The target was nucleoside diphosphate kinase from Thermoplasma acidophilum: MTERTLVLLKPDAVKRRLIGRIISRLEDKGLKVVALKFMQMTKDQAENHYSVHRSKPFFKDLVTYITSGPIVAMVLEGPKAIEVVRILAGSTDGSKAQPGTIRGDFSMGIEKNIIHASDSPEAYSHEMPIFFNESEIVEWSYGDEIIY

The starting binder was a nanobody: QVQLVESGGGLVQPGGSLRLSCAASGFDIRLFVMTWVRQAPGKGPEWIADISTDGKINRDDSTKGRFTISRDNAKNTLYLQMTSLKPEDTALYYCTADRVDDFLSPPEREYRGPGTQVTVSS

Backbone model:
């Protein structure tokens, strides 16, 4: 059974020129890209998304971070994609993430940890509509036989 | 299971001091913005202070200088040191944890403890 997950390359990944390296790792694993968007969130978009947190002291820091530069949003598809992508991403604290994971190879901390990945089907369902509508999800097949 | 349990509250005289603890289990407080909030009877929640994942501290101006937030990562515990306590500090004090490294799904990710009562009176 195939599954979908949302991946976001955060502004620090984009600024560090890691887009290609990260996407390559995801594709090398056998995950299929079914949506991909390079975008800049506006402050209005970010504030609307986080409006339930408007009274929280960290609200400004969240909005500042997500709007600090362009991001790459993706939907990936594959068997157990949510779990697989999180294994590939590695631990949230990059200084403690295993070598060979995206964060273990490219991140030194928690705050600037380069990649976001949905952690459950429920999270995916909440997160995907922020970046994509259904018409932006592309159904397609590889040119070769299935690799699993 | 995720759990936050506050302790250290009680009855104290004006001018006194208390140290509140918020012990976390089921998650790593380093990955969260940890916050102290208080709620007096008949009033809405009042933010006091938070400590971000990178260690940055934000404080409410009215308690700045009297209240100090800190954490001990090895014990997975958040603290609030309160000094020069006043009767208006009487409230239920509780901690919250917000996962901000995954800010795309934040509303459902807040954890909250039941609180510890602080009563300041003669």
């Amino acid at each position: 059974m195939t599954e979908r997950t949302l991946v976001l390359l955060k502004p620090d990944a984009v600024k560090r020129r890691l887009i290609g390296r990260i996407i390559s790792r995801l594709e090398d694993k056998g995950l299929k890209v079914v949506a991909l968007k390079f975008m800049q969130m506006t402050k209005d978009q970010a504030e609307n998304h986080y409006s339930v947190h408007r009274s929280k002291p960290f609200f400004k820091d969240l909005v500042t971070y997500i709007t600090s530069g362009p991001i790459v949003a993706m939907v990936l598809e594959g068997p157990k994609a949510i779990e697989v992508v999180r294994i590939l991403a590695g631990s949230t604290d990059g200084s403690k993430a295993q070598p060979g994971t995206i964060r273990g190879d490219f991140s030194m901390g928690i705050e600037k940890n380069i990649i976001h990945a949905s952690d459950s089907p429920e999270a995916y369902s909440h997160e995907m509509p922020i970046f994509f509508n259904e018409s932006e999800i592309v159904e397609w097949s590889y040119g070769d036989e299935i690799i699993y | 299971q995720v759990q936050l349990v506050e302790s250290g509250g009680g009855l104290v005289q004006p001018g006194g001091s208390l140290r509140l603890s918020c012990a976390a289990s089921g998650f790593d407080i380093r990955l969260f913005v940890m916050t102290w909030v208080r709620q007096a009877p008949g009033k809405g929640p009042e933010w006091i202070a938070d400590i971000s994942t990178d260690g940055k501290i934000n404080r409410d101006d009215s308690t700045k200088g009297r209240f100090t937030i800190s954490r001990d990562n090895a014990k997975n515990t958040l603290y609030l040191q309160m000094t020069s306590l006043k009767p208006e500090d009487t409230a239920l004090y509780y901690c919250t944890a917000d996962r901000v490294d995954d800010f795309l799904s934040p509303p459902e990710r807040e954890y909250r403890g039941p609180g510890t009562q602080v009563t300041v009176s003669s």

The site offered hydrophobic surface at target Pro57, Phe58, Leu62 and Ile110, among charged residues such as Lys56, Asp61, Asp93 and Glu111. The binder's CDR3 reached toward target Lys10 and His116. Numbering is sequential along each chain, not an antibody scheme, and residues are the binder's unless marked as the target's. All structures were modelled, so every effect on binding is a prediction rather than a measurement.

## Variant 1

Thr53Pro, Leu104Val and Pro107Ser were predicted to improve binding. In CDR2, Pro53 kept threonine's contact with target Ile110 and added target Glu111, which gained hydrogen bonds from Ser52 and the Asp54 backbone. In CDR3, Val104 gave up leucine's packing around target Leu8 and His116, and Ser107 left target Val52. The CDR2 gains may have outweighed those losses. This became the baseline.

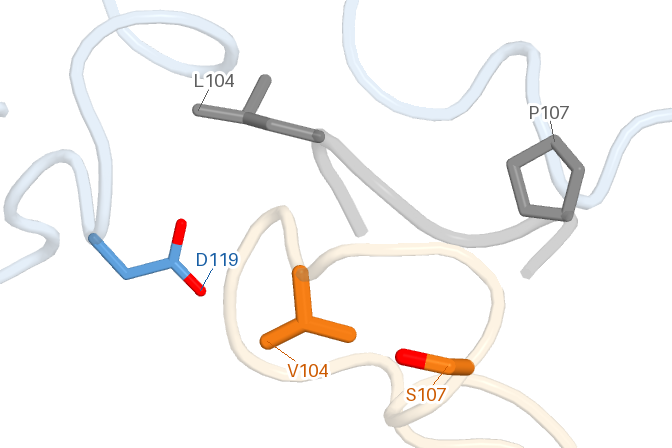
Leu104Val and Pro107Ser are shown with target Asp119, with old side chains gray, new ones orange and target residues blue. In every panel, a dashed line is a polar contact in that particular model; the text follows the consensus of the predictions, so the two can differ.

## Variant 2

With Val100His and Asp102Tyr in CDR3, predicted affinity fell. Val100 had rested against target Phe58 and Leu62, whereas histidine met target Glu111 in a shifted pose. Tyr102 traded a hydrogen bond with target His116 for bonds to target Tyr65 and the Glu111 backbone. Losing valine's hydrophobic fit was one plausible cost, and the baseline stayed.

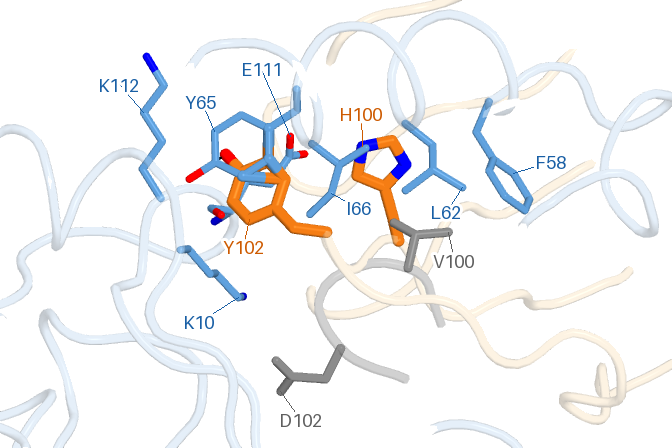
Asp102Tyr and Val100His appear with target Phe58, Leu62, Tyr65 and Glu111.

## Variant 3

Asp54Arg and Val100Ile were predicted to impair binding severely and were dropped. Arginine might have relieved the repulsion between Asp54 and target Glu111, and isoleucine added only one carbon. No reliable pose emerged, so contacts could not explain the result.

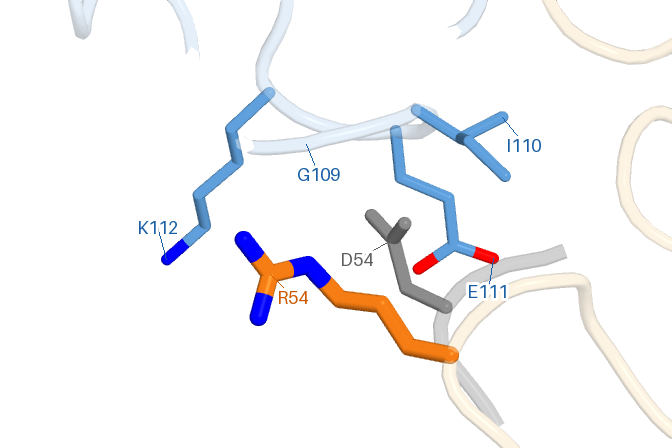
Asp54Arg is drawn with target Gly109 through Lys112.

## Variant 4

Ser52Arg, with the reversions Pro53Thr and Val104Leu, left predicted affinity about level. Arg52 replaced serine's hydrogen bond with salt bridges to target Asp61 and Glu111, and Leu104 lay against target Leu8, Lys10 and Ile66. However, the pose moved and Asp54 lost its hold on target Glu111, perhaps cancelling the gains. The baseline was retained.

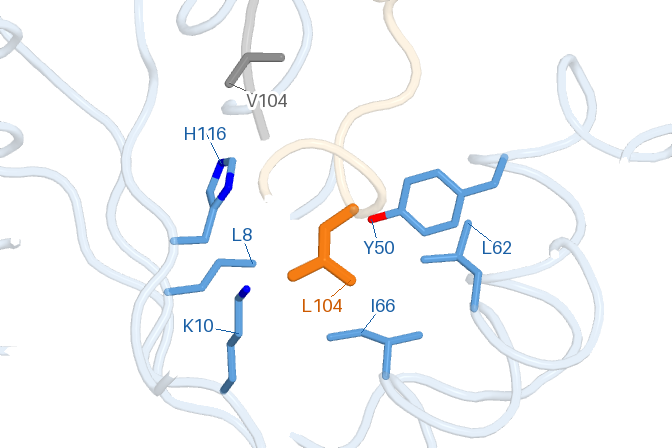
Val104Leu is shown with target Leu8, Lys10, Tyr50 and Ile66.

## Variant 5

Arg30Lys, Ser52Lys and Arg109His lowered predicted affinity. In CDR1, Lys30 lost arginine's salt bridge to target Asp93 but stayed near the like-charged target Lys96. As the pose shifted, Lys52 paired with target Asp61 while binder Lys56 lost that same partner. His109 settled against target Val52 and His53, apparently without compensating, and none of the three was kept.

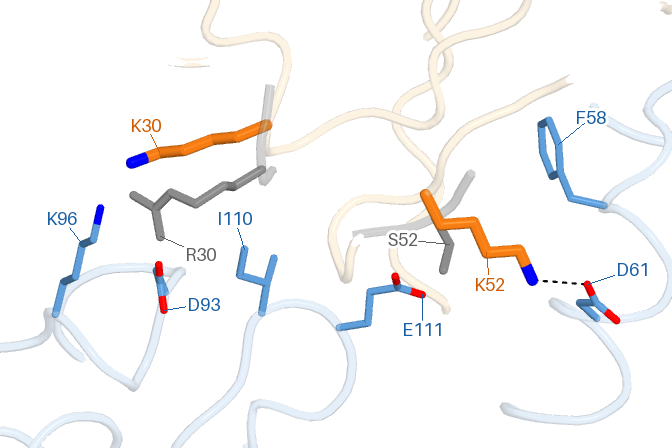
Arg30Lys and Ser52Lys appear with target Asp61, Asp93, Lys96 and Glu111.

## Variant 6

After Arg30Gln, Pro53Lys and Asp102Ser, predicted affinity fell sharply, leaving the baseline in place. The substitutions removed the charge paired with target Asp93, the ring against target Ile110 and the carboxylate near target His116. Without a dependable pose, the cause stayed unclear.

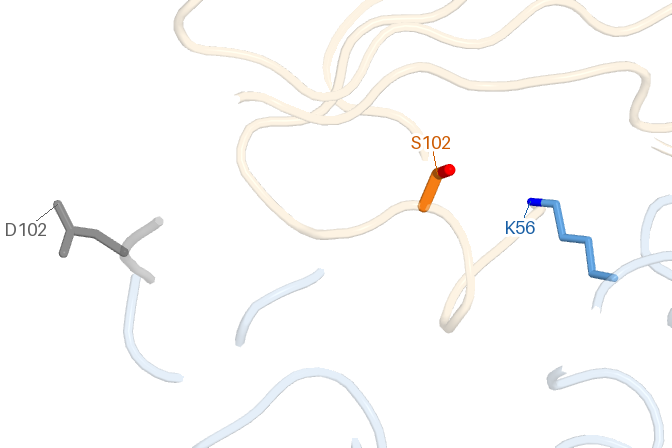
Asp102Ser is drawn with target Lys56.

## Variant 7

Leu31Lys, Val33Tyr and Pro53Tyr were predicted to impair binding greatly and were discarded. Leu31 and Pro53 had both touched target Ile110, and Val33 had met target Phe58. Charge or bulk may have fitted these nonpolar contacts poorly, though the complex was too uncertain to tell.

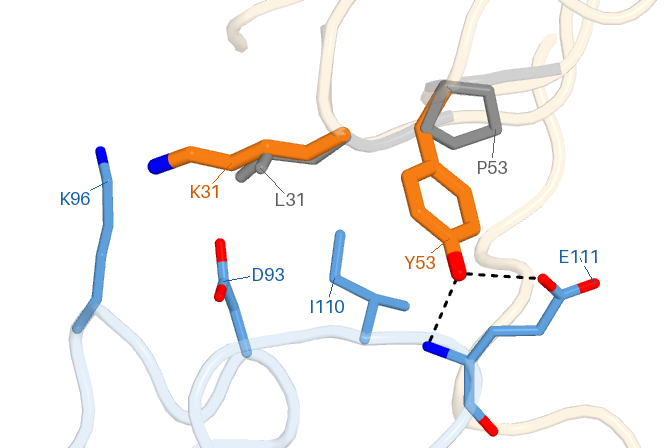
Leu31Lys and Pro53Tyr are shown with target Asp93, Lys96, Ile110 and Glu111.

## Variant 8

The CDR3 substitutions Asp98Gln, Val100Met and Val104His reduced predicted affinity and were not kept. Neutral glutamine could not preserve Asp98's salt bridge to target Lys56, and methionine lengthened the side chain that had faced target Phe58 and Leu62. Either could have mattered, but the binder could not be placed reliably.

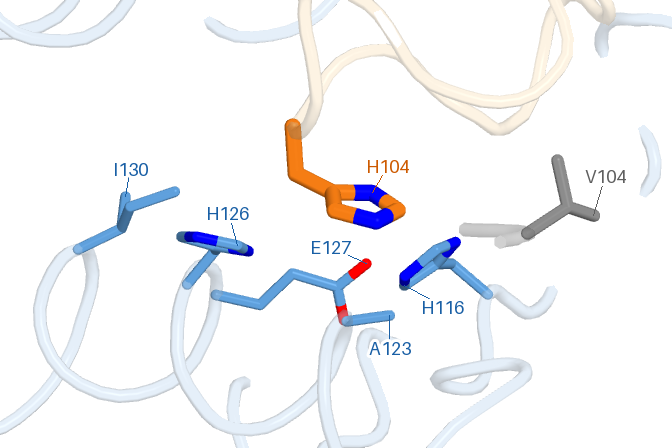
Val104His appears with target His116, Ala123, His126 and Glu127.

## Variant 9

With Asp101Tyr and Arg109Tyr, predicted affinity rose. Asp101 had hydrogen-bonded to target Thr92, whereas Tyr101 lay against target Leu62, Tyr65 and Glu111, its backbone bonding to target Lys10. Position 109 only grazed the target before and after. The broader packing at 101 was a plausible benefit, although neither substitution was tested alone. Both entered the baseline.

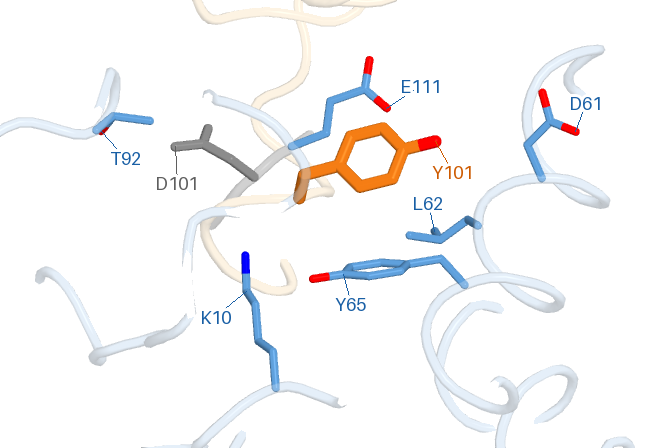
Asp101Tyr is shown with target Lys10, Leu62, Tyr65, Thr92 and Glu111.

## Variant 10

Arg30Tyr, Asn58Ile and Tyr101Asn were predicted to impair binding. In a shifted pose, Tyr30 offered target Asp93 a hydrogen bond in place of a salt bridge. Nonpolar Ile58 lost asparagine's hydrogen bond to target Asp61 and its contact with target Phe58, while the smaller Asn101 no longer reached target Leu62. Each loss may have contributed, and the baseline held.

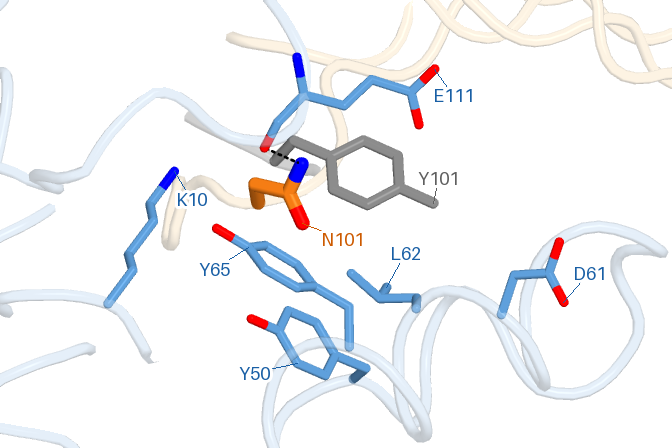
Tyr101Asn is drawn with target Lys10, Leu62, Tyr65 and Glu111.

## Variant 11

Asp54Gly, Asn58His and Phe103Gly raised predicted affinity. Gly54 kept the backbone hydrogen bond to target Glu111 while shedding a negative charge, which probably eased repulsion. Like asparagine, His58 touched target Phe58 and bonded to target Asp61. Gly103 surrendered phenylalanine's packing against target Asp119 and Ala123, but may have let CDR3 resettle, since Asp98 gained a hydrogen bond to target His53. All three joined the baseline.

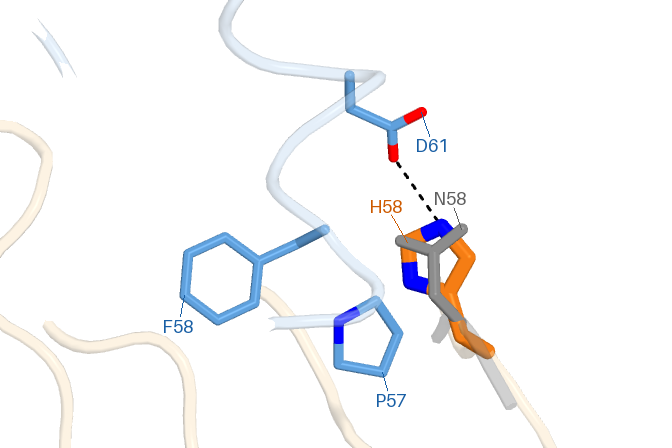
Asn58His appears with target Pro57, Phe58 and Asp61.

## Variant 12

Combining Phe32Tyr, Ser52Arg and Tyr101Asp made predicted affinity fall steeply. Position 32 had no stable contact either way. Arg52 left target Glu111 for target Asp61 and Phe58, while Gly54's hydrogen bond and binder Lys56's salt bridge disappeared. Asp101 gave up the packing that tyrosine by then made with target Ile110 and Glu111. A looser grip on that loop was a likely cost, and the baseline stood.

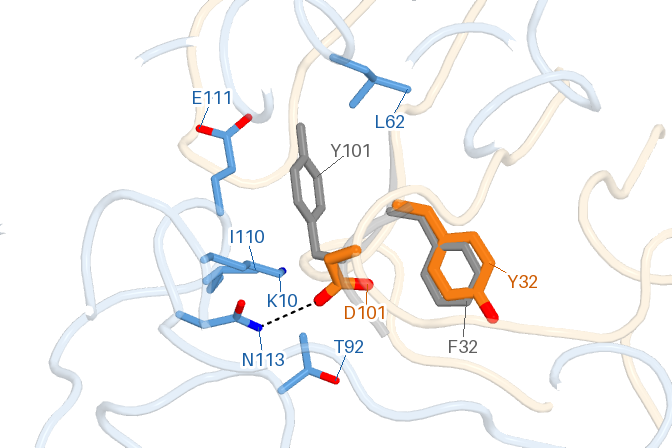
Tyr101Asp and Phe32Tyr are shown with target Lys10, Thr92, Ile110, Glu111 and Asn113.

## Variant 13

His58Asn and Ser105Pro were predicted to impair binding heavily and were not adopted. Asn58 still bonded to target Asp61 but lost target Phe58, and position 105 went from glancing contacts to no stable ones. The pose shifted, and Asp98 parted from target His53. Earlier baselines had tolerated Asn58, so proline may have distorted CDR3, though its effect was not isolated.

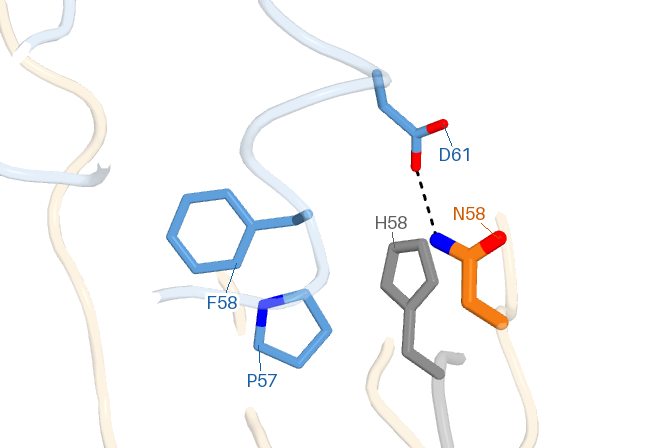
His58Asn is drawn with target Pro57, Phe58 and Asp61.

## Variant 14

With Asp98Met, Asp102Tyr and Pro106His, predicted affinity fell far below the baseline, which was kept. There, Asp98 paired with target Lys56, Asp102 had come to pair with target Arg86 and Arg103, and Pro106 rested on target Glu122, Ala123 and His126. Removing both acids probably cost charge complementarity, but no trustworthy pose was available to confirm it.

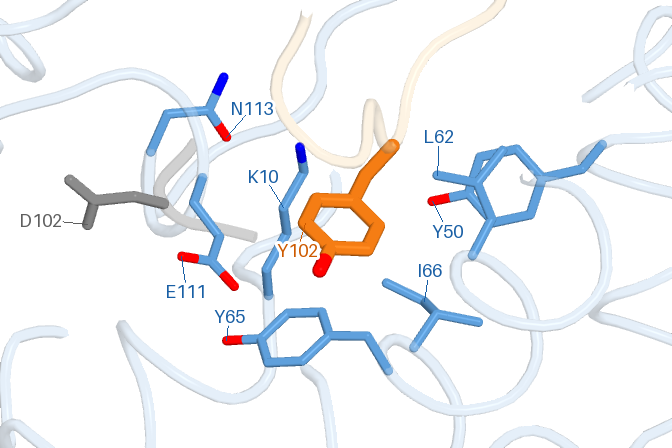
Asp102Tyr appears with target Lys10, Tyr50, Leu62 and Tyr65.

## What the target favored

Variant 11 was the best design, with predicted affinity far above that of the starting nanobody: QVQLVESGGGLVQPGGSLRLSCAASGFDIRLFVMTWVRQAPGKGPEWIADISPGGKIHRDDSTKGRFTISRDNAKNTLYLQMTSLKPEDTALYYCTADRVYDGVSPSEYEYRGPGTQVTVSS

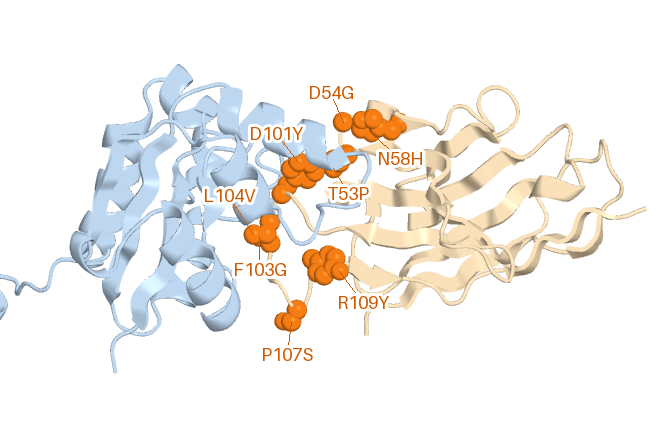
The whole final complex is shown with the target pale blue, the binder pale orange and side chains that differ from the start as orange spheres.

Because substitutions always came in groups, preferences at single positions remained inferences. The predictions favored modest nonpolar side chains at the hydrophobic patches, with Val33 and Val100 against target Phe58 and Leu31 and Pro53 against target Ile110, joined there by aromatic Tyr101. They also favored complementary charges: binder Arg30 with target Asp93, binder Lys56 with target Asp61, binder Asp98 with target Lys56, and binder Asp102 with target Arg86 and Arg103. Small, uncharged Ser52 and Gly54 suited target Glu111, and His58 supplied both packing and a hydrogen bond. Large hydrophobic residues at 103 and 104 appeared dispensable.

The predictions argued against combinations that removed those salt bridges, enlarged Val100, put charge or bulk at 31, 33 and 53, or placed proline at 105. Long basic side chains at 52 made new salt bridges, but no variant carrying one was predicted to improve binding.